Biochemist: What is the target, and where does the antibody sit on it?

Structural biologist: It is the UPF0102 protein E4695_05495 from Alcaligenaceae. The antibody Fv is modelled against a helix bearing both hydrophobic and polar side chains, along with neighbouring strands and a loop. Every structure and binding effect here comes from computing and assessing model interfaces, with nothing measured.

Biochemist: These are the sequences, each numbered sequentially rather than by an antibody scheme.

Target: MSQPFTPAALARLAQRRALQRRTRGGNTQPKHLRQSPTQRIGQRYEDRAAQYLQEQGLCILTRNATSPFGEIDLIATDQHTLVFVEVRYRHHAYFDGAAASVNRSKQQRIRLSASFLLSHLCQQHFGGKLPPCRFDVVAFTDAELLWIPDAFT

Starting antibody: VH: EVQLQQSGPELVKPGASVKISCKASGYTSTNQNINWVKQSHGKSLEWIGDILSSFGSTSYNQKFKARATLTVDKSSSTAYMELRSLTSEDSAVYYCVKSWYDPSKNELKRVWGTGTTVTVSS VL: DIVMTQSPASLAVSLGQRATISCRASKSYNAFNLTILHWYQQKPGQPPKLLIYLNSNRASGVPVRFSGSGSGTDFTLNIHPVEEEDVATYYCQHRDTFEWTFGSGTKLEIK

Co-folded model of the target and the binder:
Amino acid sequence: MSQPFTPAALARLAQRRALQRRTRGGNTQPKHLRQSPTQRIGQRYEDRAAQYLQEQGLCILTRNATSPFGEIDLIATDQHTLVFVEVRYRHHAYFDGAAASVNRSKQQRIRLSASFLLSHLCQQHFGGKLPPCRFDVVAFTDAELLWIPDAFT
Amino acid sequence: EVQLQQSGPELVKPGASVKISCKASGYTSTNQNINWVKQSHGKSLEWIGDILSSFGSTSYNQKFKARATLTVDKSSSTAYMELRSLTSEDSAVYYCVKSWYDPSKNELKRVWGTGTTVTVSS
Amino acid sequence: DIVMTQSPASLAVSLGQRATISCRASKSYNAFNLTILHWYQQKPGQPPKLLIYLNSNRASGVPVRFSGSGSGTDFTLNIHPVEEEDVATYYCQHRDTFEWTFGSGTKLEIK
């Protein structure tokens, strides 16, 4: 499919415009009043990932969920499955097959964060019962979006 | 150095409530995970519950769920545990416990408060 | 619910020797390929202090003579060599998805 304004191309344009503007009010409630330029770029990719996953039928439960082990970028449901999403983007033009993958240390922190949050998520969204869980990656490479369901365990 | 200062000892009658405070000082992350633990007679430890204020959520041990309420006041960096309908079995030392991740050391940190002795006289 | 059985209840060890403290969980729990078991030290008149987190990682400032190990349902805290400052009560703590569960404690003394 060939379109001049693919989602990947739009993400690339939004990134450039975000760097040129001090604030971009696409969403109504910024969580942190004093974000660095790198945090604003990451936030735009997270916004694009959330929008894409919603278009794929997932329900976004929360964003930037904080745990003692770090932050989970997005938490969603895919029907009855609880989905923990890592959003990745590249600063470089180089692409390799590992660009979408998450190294083992980061995977461990994501698993620890998910384990910490799970009781609260179960109580809030699953009637106190443990749902099936999975870890997804949404990767941006040169404004292309790649969604990898069940990217690691 | 992160420290958790708890409110002073409480002497209360059966059937009353107590509200224990836990104030954090020193370096703190934006993560506000506070757990509460009961220690009976200097020995057995029981988890009461936790609050994750950034997530807006609480979780409770079923034993305490009907009688305990956990809250946080972010403006004062103070967590609270209220325990209602007290009996003599509630006489114990109560601890708050804060957890966070130190990215410079790739390390889980966990600090316990000074403890609050509750004595329920019958 | 998981029950933690900790043994021994008390232990007397000569200076420089090895102290071994055991915790057993009533069932195995391993969400996301994690073993969420911690060890604490509590000296008289003080709150507990984290020693070992996630089975085998030493907290900051904890001497290398403290080590944790184990898997599945069986976990061990070793102290070698035992020093006079190690007189305390030691607790294991397990976490499943919903709750923390503590062992009953082991009081370490120097003989």

With that as the baseline, what does heavy-chain Asp50Tyr + Ser57Tyr do?

Structural biologist: Predicted affinity is far lower. Both original CDR-H2 residues hydrogen-bond to target His120. Heavy-chain Tyr50 bonds to target Ser119 instead, and heavy-chain Tyr57 merely rests against the histidine, which seems to prefer compact polar partners.

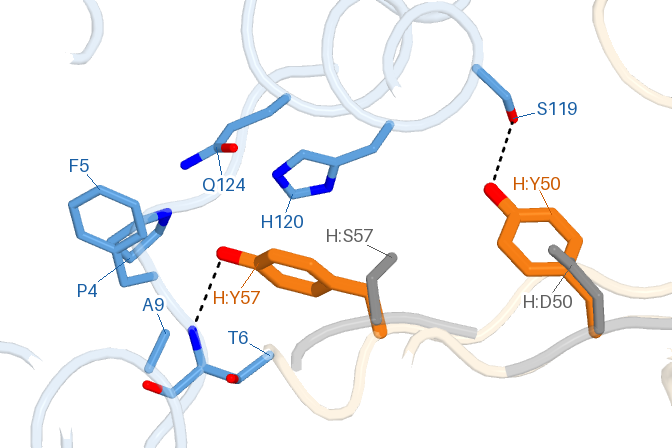
Heavy-chain Asp50Tyr + Ser57Tyr near target Ser119, His120 and Gln124, with old side chains in gray overlaid on the new pose, new ones in orange and target residues in blue. In every panel, a dashed line is a polar contact in that particular model; some don't hold up in repeat predictions, and the text doesn't count them.

Biochemist: What about heavy-chain Asn33Ile + Trp100Ile with light-chain Thr97Tyr?

Structural biologist: That mutant has much lower predicted affinity. In the baseline, heavy-chain Asn33 meets target Pro68 and Phe116, heavy-chain Trp100 grazes that proline, and light-chain Thr97 touches target Leu118. The mutant cannot be placed reliably, so the cause stays open.

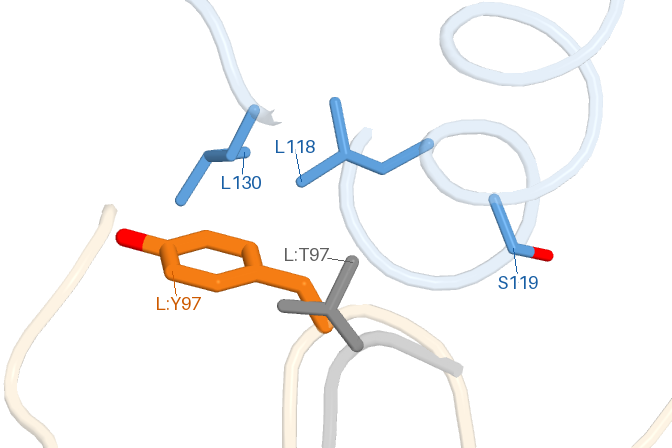
Light-chain Thr97Tyr beside target Leu118, Ser119 and Leu130.

Biochemist: And heavy-chain Ser57Thr + light-chain Phe32Tyr?

Structural biologist: Affinity is predicted to be lower. The threonine keeps the bond to target His120, and the CDR-L1 tyrosine keeps the phenylalanine's contacts, including target Ala114, Leu118, Cys133 and Phe135. Contacts don't explain the drop, though a hydroxyl in that hydrophobic pocket may be costly.

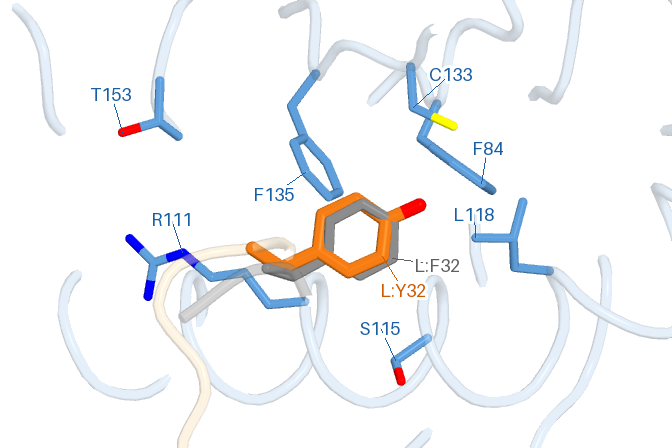
Light-chain Phe32Tyr among target Arg111, Leu118, Cys133 and Phe135.

Biochemist: How does heavy-chain Tyr101Lys fare with light-chain Phe32Asp + Ile36Ser?

Structural biologist: Far lower in predicted affinity, with no dependable pose. Charges replace two rings, one against target Phe69 and Arg109, the other in the pocket. Burying aspartate there is plausibly expensive, but the swaps aren't separated. Light-chain Ile36 only brushes target Ser115 in the baseline.

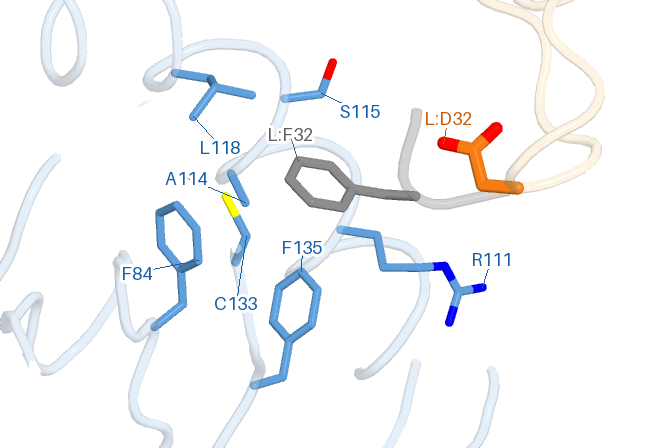
Light-chain Phe32Asp overlaid on the baseline pose, with target Ala114, Leu118 and Phe135.

Biochemist: What happens with heavy-chain Phe55Trp + light-chain Phe32Asn?

Structural biologist: Predicted affinity comes out lower. The CDR-H2 tryptophan reaches further, adding target Ile75, Leu117 and Gln124, but the asparagine retains only target Phe135. Underfilling the pocket may outweigh whatever the larger ring offers.

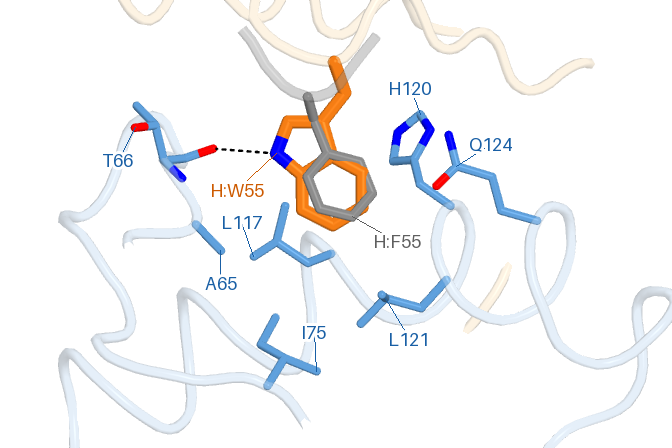
Heavy-chain Phe55Trp with target Ile75, Leu117, His120 and Leu121.

Biochemist: And within CDR-H3, heavy-chain Ser99Arg + Tyr101His?

Structural biologist: The pair lowers predicted affinity. The arginine lies against target Phe116, whereas the serine meets target Pro68. The histidine still bonds to that proline's backbone but lacks the tyrosine's contacts with target Phe69 and Arg109. Either swap could be responsible.

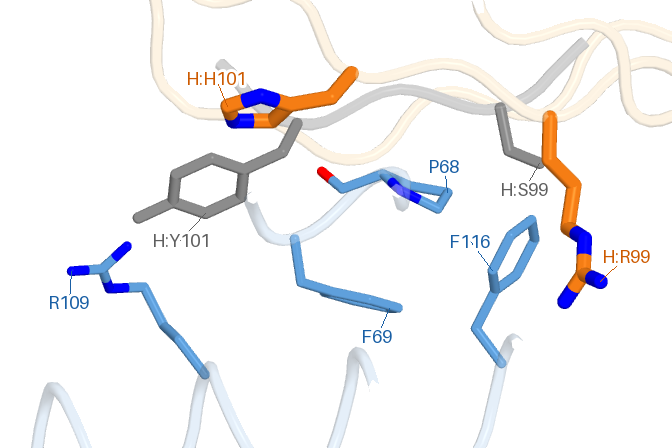
Heavy-chain Ser99Arg + Tyr101His near target Pro68, Phe69, Arg109 and Phe116.

Biochemist: What of heavy-chain Leu52Phe + Thr58Val with light-chain Leu54Ser?

Structural biologist: Modelled affinity is much lower, and no trustworthy pose emerges. In the baseline, heavy-chain Leu52 sits against target Phe116 and His120, light-chain Leu54 covers target Leu112, and heavy-chain Thr58 is peripheral. Crowding at the first site or lost hydrophobic cover at the second might explain it.

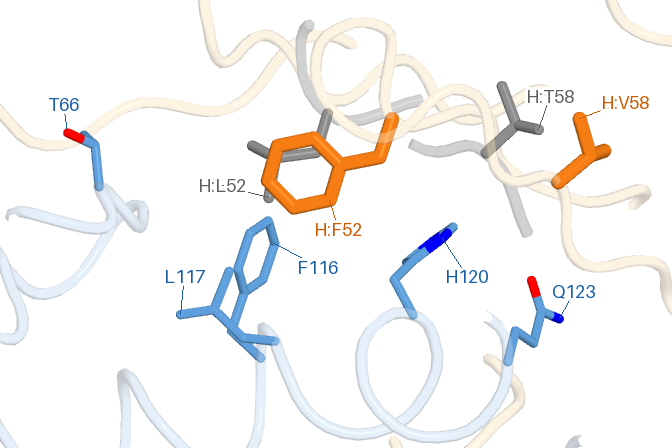
Heavy-chain Leu52Phe + Thr58Val beside target Phe116, His120 and Gln123.

Biochemist: Suppose the swaps are heavy-chain Asn31Arg + Phe55Trp + Ser57Pro.

Structural biologist: Then predicted affinity is lower. The arginine spreads over the target loop but gives up the asparagine's bond to the backbone of target Ser67. This time the tryptophan touches only target Leu121, while the proline bonds to target His120 through its backbone. The same tryptophan apparently fits differently depending on accompanying swaps.

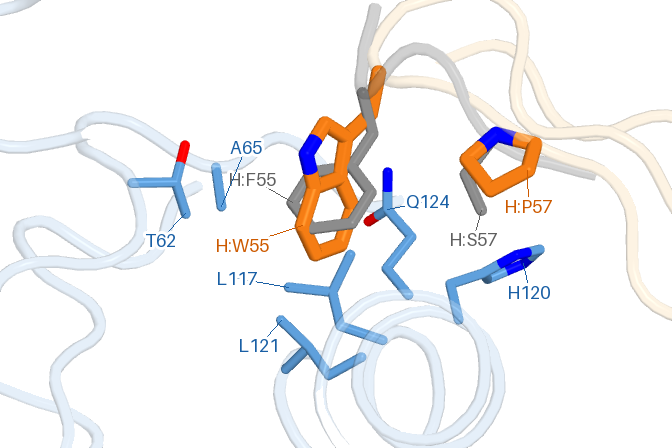
Heavy-chain Phe55Trp + Ser57Pro with target His120, Leu121 and Gln124.

Biochemist: How about heavy-chain Ser59Glu + light-chain Ile36Phe?

Structural biologist: The prediction is lower affinity. Both marginal positions gain contact, the glutamate with target Ser119 and Gln123, the phenylalanine with target Ser115. However, heavy-chain Asp50 loses its bond to target His120, and light-chain Leu54 leaves target Leu112. The new contacts may displace more valuable ones.

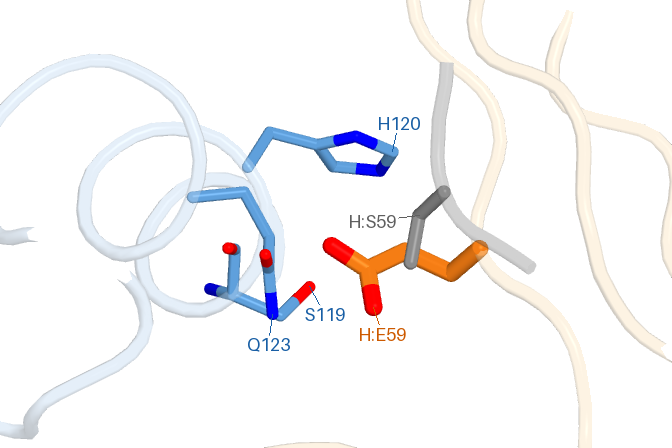
Heavy-chain Ser59Glu near target Ser119, His120 and Gln123.

Biochemist: And heavy-chain Ser99Tyr with light-chain Phe32Trp + Phe98Thr?

Structural biologist: Computed affinity is lower. The tyrosine adds target Phe69 and Phe116, and the tryptophan adds target Phe84 while losing a backbone hydrogen bond to target Arg111. In CDR-L3, the threonine largely surrenders the ring's packing against target Ser119 and Cys122. Extra bulk elsewhere apparently doesn't compensate.

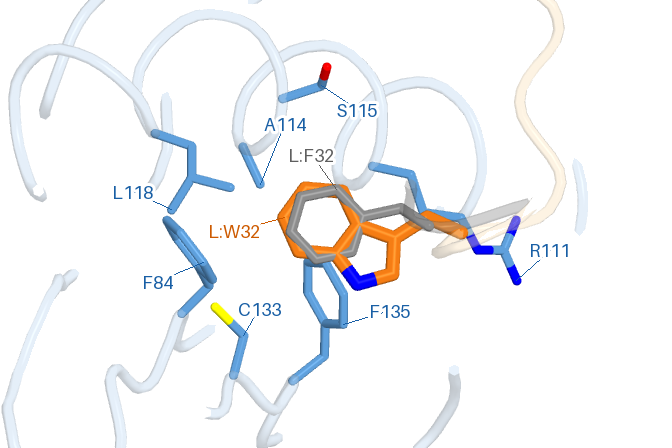
Light-chain Phe32Trp among target Phe84, Arg111, Leu118 and Phe135.

Biochemist: What does heavy-chain Tyr101Arg + light-chain Leu34Lys give?

Structural biologist: Far lower predicted affinity, without a credible pose. The original tyrosine touches target Arg109, and the leucine touches target Arg111 and Leu112. Both swaps would put positive charge near target arginines, so repulsion is a reasonable guess.

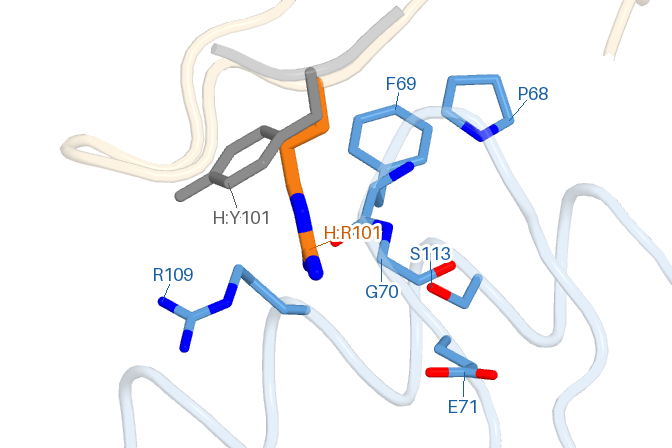
Heavy-chain Tyr101Arg overlaid on the baseline pose, with target Pro68, Phe69 and Arg109.

Biochemist: And heavy-chain Leu108His with light-chain Asn33His + Thr97Ile?

Structural biologist: Predicted affinity is essentially unchanged. Heavy-chain His108 keeps the contact with target Phe69, light-chain His33 loses a bond to the backbone of target Thr153, and light-chain Ile97 adds target Leu130. These effects may be small or may cancel. The starting antibody remains the baseline.

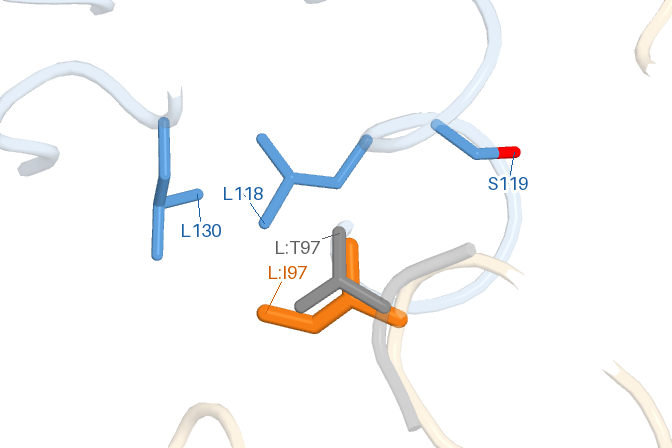
Light-chain Thr97Ile beside target Leu118, Ser119 and Leu130.

Biochemist: What about heavy-chain Tyr101Pro + Arg110Val?

Structural biologist: Predicted affinity is higher, and both CDR-H3 swaps enter the baseline. The proline nestles against target Pro68, giving up the tyrosine's backbone bond and ring contacts. Heavy-chain position 110 has no consistent target contact before or after. Elsewhere, heavy-chain Asn31, Asp50 and Leu108 gain interactions with target Thr66, His120 and Pro68 respectively, while light-chain Arg95 loses a bond to target Ser115. The loop may settle into a better shape, though neither swap can be credited alone.

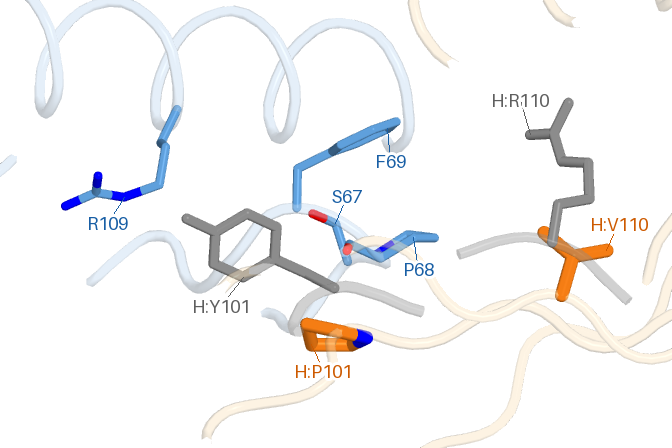
Heavy-chain Tyr101Pro + Arg110Val with target Ser67, Pro68, Phe69 and Arg109.

Biochemist: From there, heavy-chain Thr58Ser + Ser99Arg with light-chain Ala31Pro?

Structural biologist: Predicted affinity holds about level, so the baseline stays. The new serine and proline only skim the target. The arginine again trades target Pro68 for Phe116, and some light-chain contacts disappear. Arginine therefore seems tolerable there, at least in this combination.

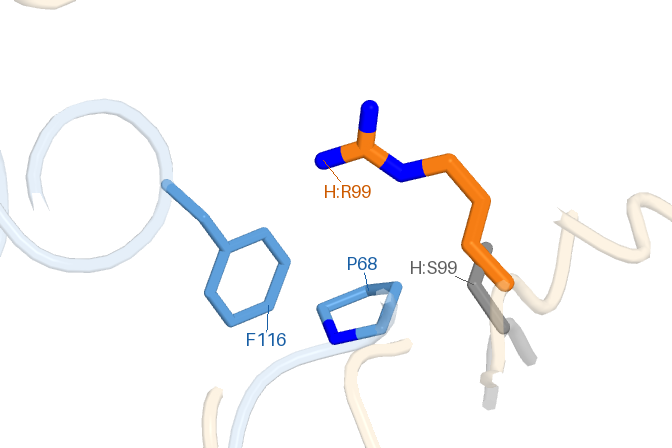
Heavy-chain Ser99Arg near target Pro68 and Phe116.

Biochemist: And heavy-chain Asn33Tyr + Phe55Leu + Pro103Glu?

Structural biologist: This mutant has higher predicted affinity and becomes the baseline. The CDR-H1 tyrosine spans target Pro68 and Phe116, where the preceding baseline's asparagine meets only the latter. The leucine keeps target Thr62, Leu117 and Leu121 but releases target Ala65. Neighbouring heavy-chain Ser54 picks up that alanine and bonds to the backbone of target Thr66, although heavy-chain Asn31 loses its bond to that threonine. Heavy-chain position 103 makes no lasting contact either way. Broader aromatic packing and a snugger CDR-H2 could both contribute.

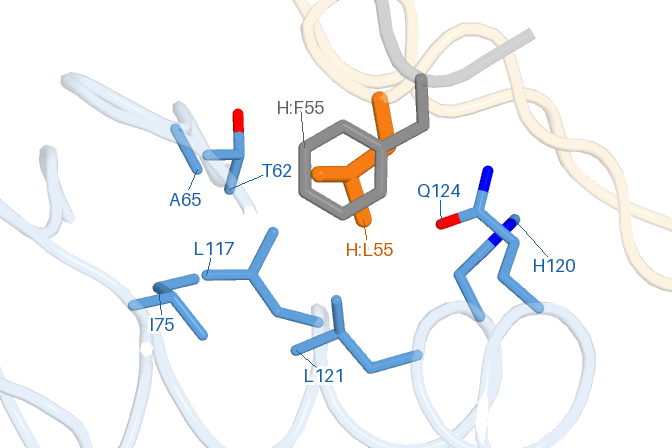
Heavy-chain Phe55Leu among target Thr62, Ala65, Leu117 and Leu121.

Biochemist: Which design is best overall?

Structural biologist: The one carrying heavy-chain Asn33Tyr + Phe55Leu + Tyr101Pro + Pro103Glu + Arg110Val, with the light chain untouched. Its predicted affinity is higher than the starting antibody's, with moderate confidence in the modelled interface.

Its sequence: VH: EVQLQQSGPELVKPGASVKISCKASGYTSTNQYINWVKQSHGKSLEWIGDILSSLGSTSYNQKFKARATLTVDKSSSTAYMELRSLTSEDSAVYYCVKSWPDESKNELKVVWGTGTTVTVSS VL: DIVMTQSPASLAVSLGQRATISCRASKSYNAFNLTILHWYQQKPGQPPKLLIYLNSNRASGVPVRFSGSGSGTDFTLNIHPVEEEDVATYYCQHRDTFEWTFGSGTKLEIK

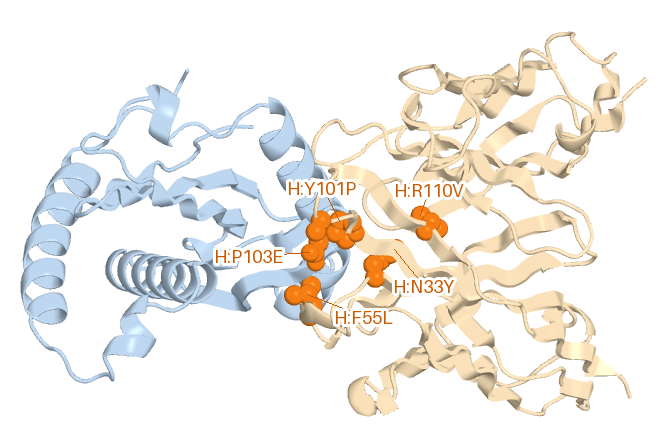
The whole final complex, with the target pale blue, the antibody pale orange and side chains that differ from the start as orange spheres.

Biochemist: So what does this target want from a binder?

Structural biologist: The swaps all come in groups, so individual preferences are inferred. The predictions favor phenylalanine at light-chain 32, in the pocket around target Leu118 and Phe135, and compact hydrogen-bonding partners for target His120 at heavy-chain 50 and 57. They favor leucines along the helix, at heavy-chain 52 and 55 and light-chain 34 and 54, with a ring at light-chain 98. Target Pro68, Phe69 and Phe116 suit the largely nonpolar surfaces of heavy-chain Tyr33, Pro101 and Leu108.

They disfavor polar or oversized replacements in the pocket, positive charges beside target Arg109 and Arg111, and added bulk that costs the hydrogen bonds to target His120.